# Nanobody variants against a hemerythrin-like protein

The target is a hemerythrin-like domain-containing protein from Alphaproteobacteria, and the binder is a nanobody (VHH).

Target sequence: MDNAGEFNPIEPIPHDLLREPLIWFFAEHYRHRDVCARLSDLSRSIVFDDVALRDVYVFLDRDLPLHVIDEEDDLFPLLRRRCEPDDQIEKVLGMLSAEHANDMMDATAVKALVARALAEQSGLASFAEARSTIEPFCQQQKRHIAMENAVVLPIARHRLNELDLISLGQRLAARRGLGDPFKDAP

Starting nanobody: EVQLVESGGGVVQPGGSLRLSCAASGFDFEDYPMYWYRQAAGIERELIAAIYFDVLVRYVDSVKGRFTISRDNSENTMYLQMNSLRAEDTGLYYCATQEYVDEGNEPDYWGQGTLVTVSS

Predicted structure:
């Protein structure tokens, strides 16, 4: 099986990856960036692609809000607890938290366009506001993810201890209705 | 085509200062993190300073308080102000960037480097 997500970029992340929760976050960010690439392509096409529109809608409606909660309720509080002043983490987390609120508002507008495209069986380019709504959202998401991947996750790898990581993986799993990824762990 | 061109290297005495520049073209400069790396003879390149958009700068301990990274997005240029230079700062200085930041990735794009020599 050599196609682990190569041609289906919105595939679910494997449950056992939650034993490595920081890798889980990198994988979720990759999925999110891929959704942005799909949205960008869809915003330029008058062709109705039912499957692609539904996949993007589901990600924006379910996965994106969960990811924001993962960071705001679990990852960021752990970082605030473990980091030292020299890590400068509060400046970064404050900016990212403000972006989360704005991003959810923007995602609502994007979801509305996608829902309309599905209802009318139209490509997104049929709507005059599609690109001007979607492109800024995608650009902001890419910059947001880059900051998290470049700064937040490496600091987390440096500062979080083994029990923190176990707890994080367990909370990520529980939030999704999944079993404890560490059930048989030593 | 992404291009990064360093300038400003030279010979300076210990305690002196230099200002390096990295002129960037071929991409939307303000949307990318920018890095300075240093390579001394016989050693791997090491990251010494990073500027993440307009939000955060990071330095390795050996240059903190002596070096200042900055960027001017209107000029598509990154800078490294190097003060209180030491002999161990001698090396080839590269600017770099990457298209997608992922775990363990090295920068995708590099300049050719500018040589800094600190000697008395």
């Amino acid at each position: 099986m050599d196609n682990a997500g190569e041609f289906n970029p919105i595939e679910p992340i494997p449950h056992d990856l939650l034993r490595e929760p920081l890798i889980w976050f990198f994988a979720e960010h990759y999925r999110h960036r891929d959704v942005c690439a799909r949205l960008s392509d869809l915003s330029r096409s008058i062709v109705f692609d039912d499957v692609a529109l539904r996949d993007v809608y589901v990600f924006l409606d379910r996965d994106l809000p969960l990811h924001v909660i993962d960071e705001e309720d679990d990852l960021f509080p752990l970082l605030r607890r473990r980091c030292e002043p020299d890590d400068q983490i509060e400046k970064v987390l404050g900016m990212l938290s403000a972006e989360h609120a704005n991003d959810m508002m923007d995602a609502t507008a994007v979801k509305a366009l996608v829902a309309r495209a599905l209802a009318e069986q139209s490509g997104l380019a049929s709507f005059a506001e599609a690109r001007s709504t979607i492109e800024p959202f995608c650009q902001q998401q890419k910059r947001h993810i880059a900051m998290e991947n470049a700064v937040v996750l490496p600091i987390a790898r440096h500062r979080l201890n083994e029990l923190d990581l176990i707890s994080l993986g367990q909370r990520l799993a529980a939030r999704r209705g999944l079993g404890d990824p560490f059930k048989d762990a030593p | 085509e992404v291009q990064l061109v360093e300038s400003g290297g030279g010979v300076v005495q210990p305690g002196g200062s230099l200002r390096l520049s990295c002129a960037a073209s071929g991409f939307d400069f303000e949307d990318y993190p920018m890095y300075w790396y240093r390579q001394a003879a016989g050693i791997e390149r090491e990251l010494i300073a990073a500027i993440y958009f307009d939000v955060l700068v990071r330095y390795v301990d050996s240059v903190k308080g002596r070096f200042t990274i900055s960027r001017d997005n209107s000029e598509n240029t990154m800078y490294l102000q190097m003060n209180s230079l030491r002999a161990e700062d001698t090396g080839l200085y590269y600017c770099a960037t990457q298209e997608y930041v992922d775990e363990g990735n090295e920068p995708d794009y590099w300049g050719q480097g500018t040589l800094v020599t600190v000697s008395s």

The site is almost entirely helical. Target residues V92, M95, A146, M147, A150 and V151 form a hydrophobic patch, bordered by Q88, K91, Q139 and R143. A second area combines the target's aromatic F26 and Y30 with R33, N149 and R157.

In the starting nanobody, CDR2 covers the hydrophobic patch, CDR3 reaches the second area, and D31 in CDR1 forms a salt bridge with target R143. Numbering is sequential along each chain and follows no antibody scheme. All structures and binding effects described here are computed predictions, not measurements. Each trial is compared with the parent, the best design up to that point.

## 1. F53Q

F53 in CDR2 rests against target A146 and M147, and this trial replaces it with glutamine. The variant is predicted to bind more weakly. It yields no reliable pose, so its contacts cannot be described, but a polar amide is probably a poor substitute for an aromatic ring on this nonpolar surface.

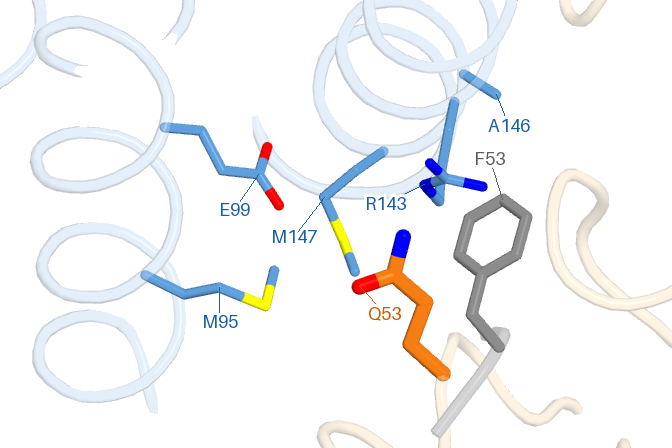
F53Q, with the old side chain in gray, the new one in orange, and target residues including M95, R143, A146 and M147 in blue. Here and below, any dashes link polar atoms that lie close in one sampled model; some don't hold up in repeat predictions, and the text doesn't count them.

## 2. Y32N+Y100E

Y32 in CDR1 has no consistent target contact, while Y100 in CDR3 lies against target Y30 and R33 and hydrogen-bonds to N149. Together, the swaps Y32N+Y100E are expected to enhance affinity, and this variant becomes the parent.

N32 only grazes target K142. E100 forms a salt bridge with target R33, which also gains a salt bridge to binder D102 and a backbone hydrogen bond with binder V101. This polar network may account for the gain, but neither swap is tested alone, so neither can be given the credit.

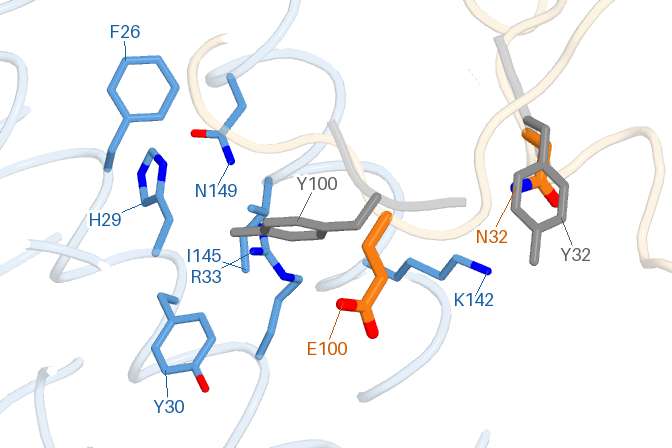
Y32N+Y100E, shown with target residues including Y30, R33, K142 and N149.

## 3. F53D

Aspartate replaces F53, which in the new parent contacts target R143, A146 and M147. The swap is predicted to weaken binding.

D53 makes only marginal contact with target M95 and M147, and the pose shifts. Binder Y52 leaves target A150 and V151 for A146, and binder V55 loses its backbone hydrogen bond to K91, while binder P33 and L56 pick up A150 and M147, respectively. A short, charged side chain probably cannot hold the loop in place on the hydrophobic patch.

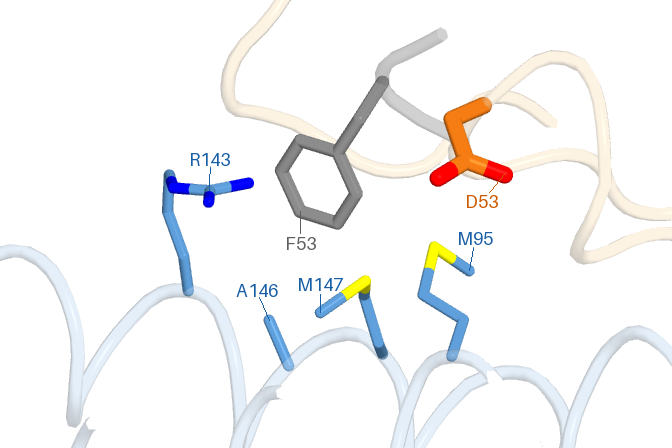
F53D beside target M95, R143, A146 and M147.

## 4. F53W+E103I

This trial changes both F53, which sits on target R143, A146 and M147, and E103 in CDR3, which touches target F26 and forms a salt bridge with R157. F53W+E103I is expected to reduce affinity.

W53 keeps the old contacts and adds target A150. I103 lies against F26 and R157 but cannot form the salt bridge, and binder V101 loses its backbone hydrogen bond to target R33. The missing charge pair is a plausible cause, although a cost from the bulkier tryptophan cannot be excluded.

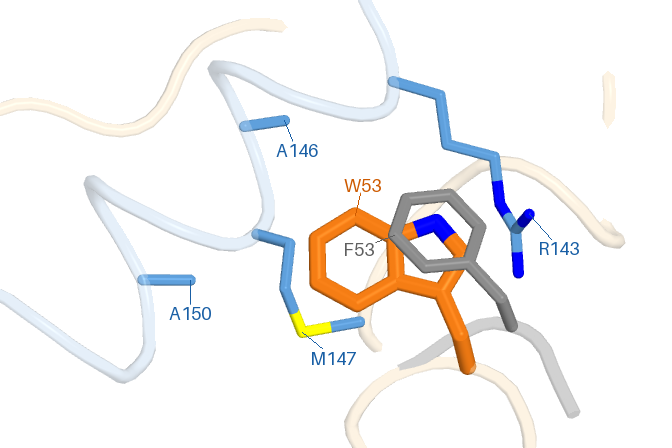
The F53W swap with target R143, A146, M147 and A150.

## 5. V55W

V55 in CDR2 contacts target M95 and M147 and makes a backbone hydrogen bond to K91. With tryptophan in its place, predicted binding is about the same, and the parent is kept.

W55 preserves these interactions and adds packing against target K91 and V92. Binder L56 also reaches target M147, and binder V57 gains a backbone hydrogen bond to Q88. The position appears to have room for a large hydrophobic group, but the added contacts bring no clear benefit.

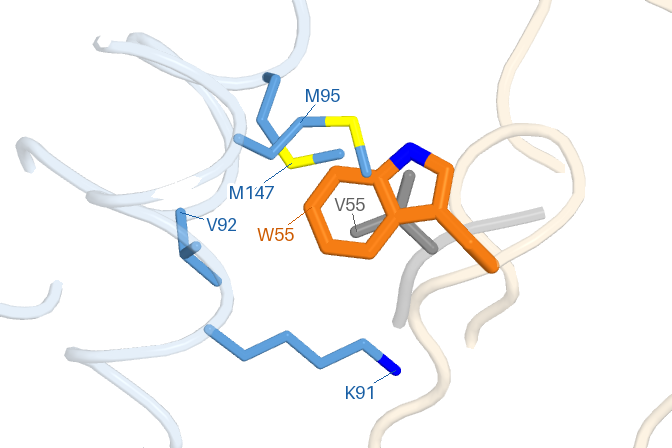
V55W among target K91, V92, M95 and M147.

## 6. Y52L

Leucine replaces Y52, a CDR2 residue that spans target M147, A150 and V151. The variant is predicted to bind more weakly than the parent.

L52 reaches only V151. Binder F53 loses target R143 and binder L56 loses V151, although binder V55 gains V92. Hydrophobic character alone seems insufficient here: the broad ring probably covers more of the patch and helps position its neighbors.

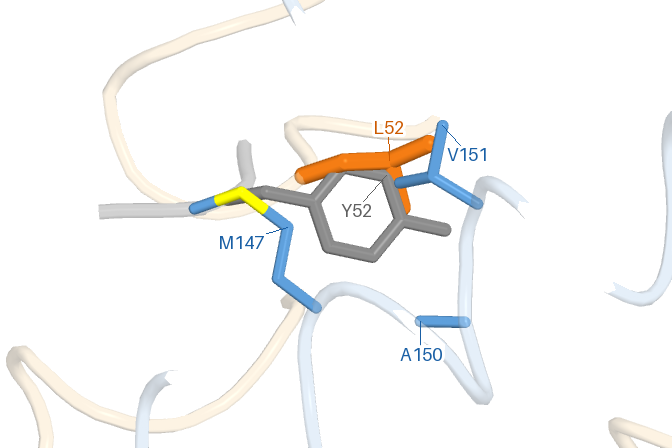
Y52L facing target M147, A150 and V151.

## 7. V101Q

V101 in CDR3 sits against target A146, N149 and A150, with backbone hydrogen bonds to R33 and N149. Swapping it for glutamine is predicted to weaken binding.

Q101 retains the two alanine contacts and the backbone bond to N149, but loses the packing against N149 and the bond to R33. A compact, nonpolar side chain likely fits this alanine-lined surface better than a longer, polar one.

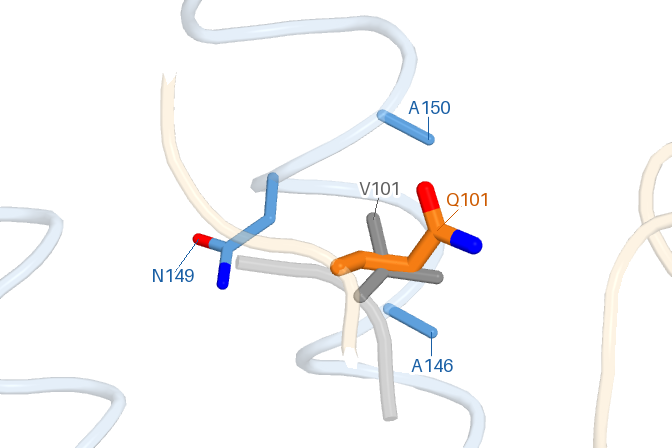
V101Q next to target A146, N149 and A150.

## 8. V55T

Threonine replaces V55, which touches target M95 and M147 and hydrogen-bonds through the backbone to K91. The expected effect is reduced affinity.

T55 keeps the K91 bond and the M95 contact but loses M147. Threonine has nearly the shape of valine, with a hydroxyl in place of one methyl group. Since the much larger tryptophan is tolerated, nonpolar contact appears to matter more than size at this position.

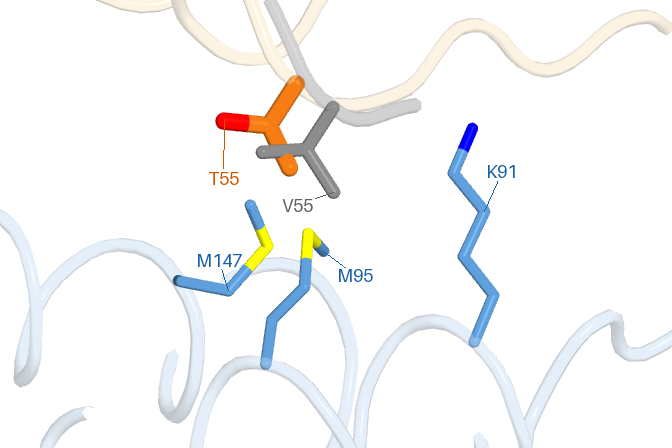
V55T with target K91, M95 and M147.

## 9. D102V

D102 in CDR3 forms a salt bridge with target R33 in the parent and is changed to valine. This variant is predicted to bind more weakly.

V102 merely brushes target F26 and R33, and the backbone hydrogen bond between binder V101 and R33 disappears. The swap seems to give up a charge pair without supplying enough packing in return.

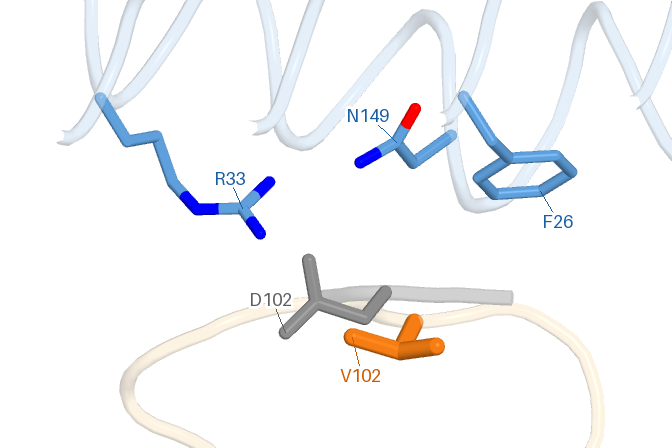
D102V near target F26, R33 and N149.

## 10. E100D

E100, also paired with target R33, is shortened by one methylene group to aspartate. Predicted affinity is essentially unchanged, so the parent retains E100.

D100 keeps the salt bridge and also lies against R33. The flexible arginine can presumably accommodate an acidic side chain of either length.

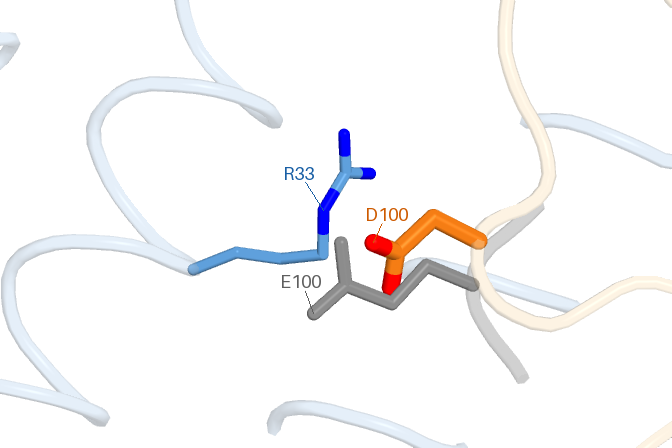
E100D alongside target R33.

## 11. P33I

Isoleucine replaces binder P33, a CDR1 residue with no stable target contact. The swap is predicted to strengthen binding and is carried forward with Y32N+Y100E.

I33 reaches target A146, adding a nonpolar contact on the hydrophobic patch with no loss of contacts elsewhere. That is the likely source of the gain, though removing proline may also relax the local backbone.

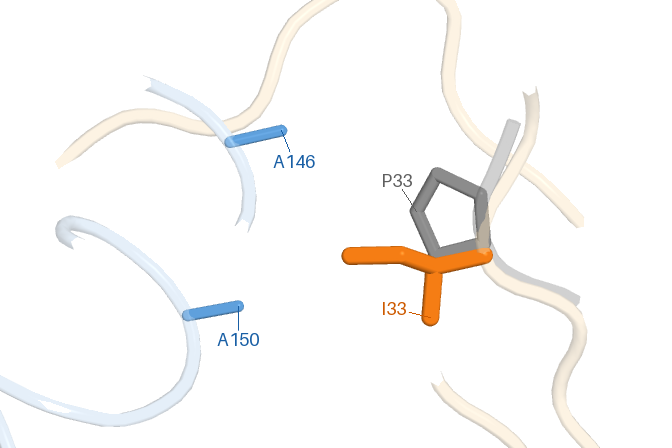
P33I with target A146 and A150.

## 12. E100Y

E100 now lies against target R33 as well as forming a salt bridge with it, and this swap restores the starting tyrosine. The variant is predicted to bind more tightly and becomes the parent, keeping Y32N+P33I.

Y100 contacts target Y30, R33 and I145 and hydrogen-bonds to N149 and the backbone of Y30. Binder E99 gains a salt bridge with R33. These interactions apparently outweigh the losses: binder L56 leaves target Q88, and binder V101 loses its A146 contact and its backbone bond to R33.

The result cautions against crediting Y100E for the gain in trial 2. It does not establish that Y32N is responsible either, because the parent here also carries P33I.

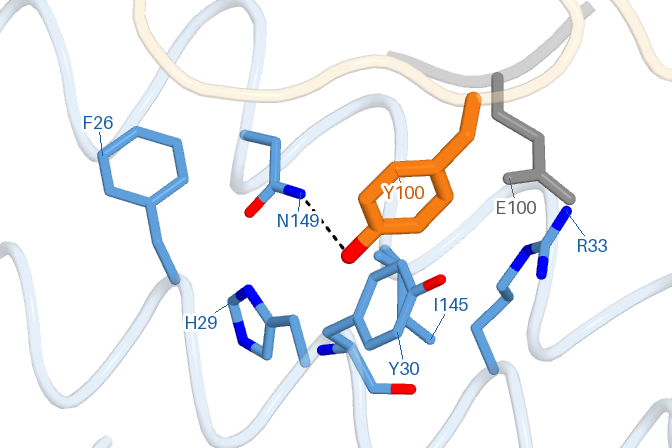
E100Y among target F26, H29, Y30, R33, I145 and N149.

## 13. F53P

F53 still contacts target R143, A146 and M147 and is here replaced by proline. The variant is predicted to bind far more weakly.

No dependable pose emerges. Proline removes the aromatic ring and restricts the backbone, so it may both uncover the patch and distort CDR2.

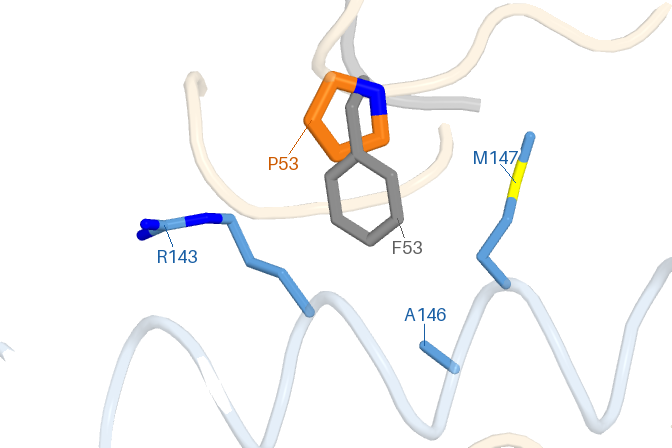
F53P shown with target R143, A146 and M147.

## 14. E30Y

Binder E30 in CDR1 hydrogen-bonds to target Q139. Changing it to tyrosine leaves predicted binding about level, and the swap is not carried forward.

The new tyrosine rests against target R143 and gives up the Q139 bond. One interaction appears to replace another of similar value.

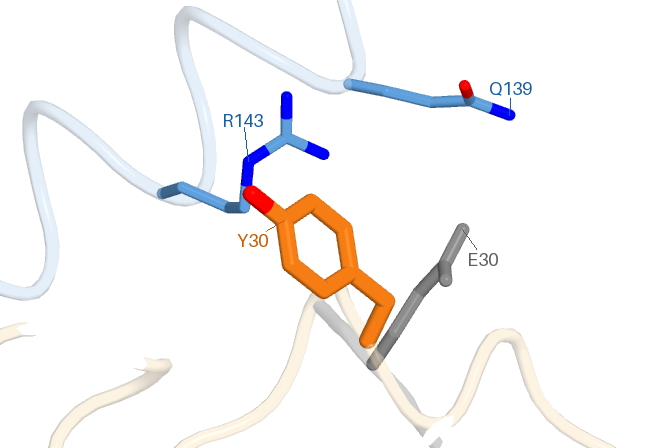
E30Y beside target Q139 and R143.

## 15. L56V

L56 in CDR2 contacts target V151 and is shortened to valine. The swap is expected to reduce affinity.

V56 no longer reaches V151 and only skims target V92. Elsewhere, binder E30 gains a backbone hydrogen bond to target R143, while binder E99 loses its salt bridge with R33. Valine is probably too short to fill this part of the patch, although the more distant changes may contribute.

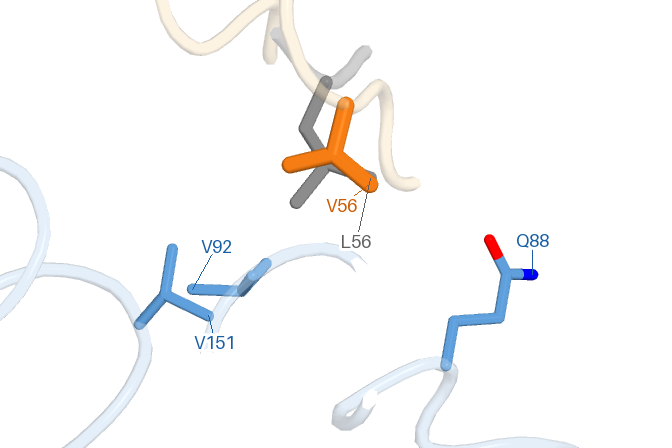
L56V with target Q88, V92 and V151.

## The best design and the target's preferences

The best design is the variant from trial 12, which differs from the start by Y32N+P33I. It is predicted to bind far more tightly than the starting nanobody, and its interface is modelled with moderate confidence.

Final nanobody: EVQLVESGGGVVQPGGSLRLSCAASGFDFEDNIMYWYRQAAGIERELIAAIYFDVLVRYVDSVKGRFTISRDNSENTMYLQMNSLRAEDTGLYYCATQEYVDEGNEPDYWGQGTLVTVSS

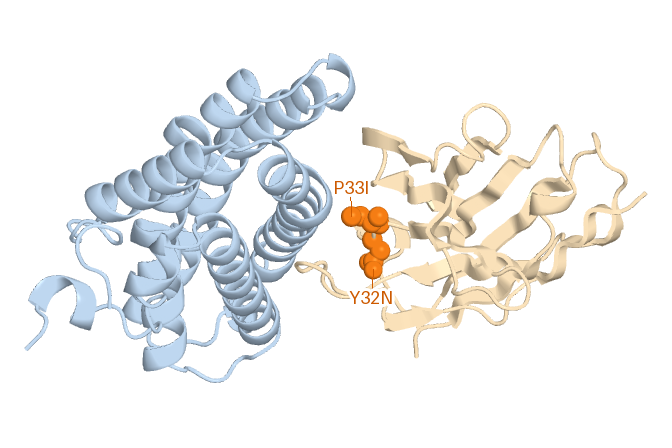
The whole final complex, with the target in pale blue, the binder in pale orange and the side chains that differ from the start as orange spheres.

On the hydrophobic patch around target A146, M147, A150 and V151, the predictions favor broad nonpolar coverage. The binder supplies it with aromatic rings at 52 and 53, a hydrophobic residue at 55 (valine or tryptophan), the reach of leucine at 56, a compact valine at 101 and isoleucine at 33.

In the second area, the predictions favor tyrosine at binder position 100, where it can both pack and hydrogen-bond, with acidic neighbors for the target's arginines. In the final model, binder E99 pairs with R33 and binder E103 with R157, though E103 is never varied alone. Aspartate is preferred to valine at binder position 102 when tested alongside E100. Binder position 30 accepts either glutamate or tyrosine, and the separate contribution of N32 is unresolved.

The predictions disfavor glutamine, aspartate or proline at binder position 53, polar swaps at 55 and 101, smaller side chains at 52 and 56, and the removal of a salt bridge without compensating interactions.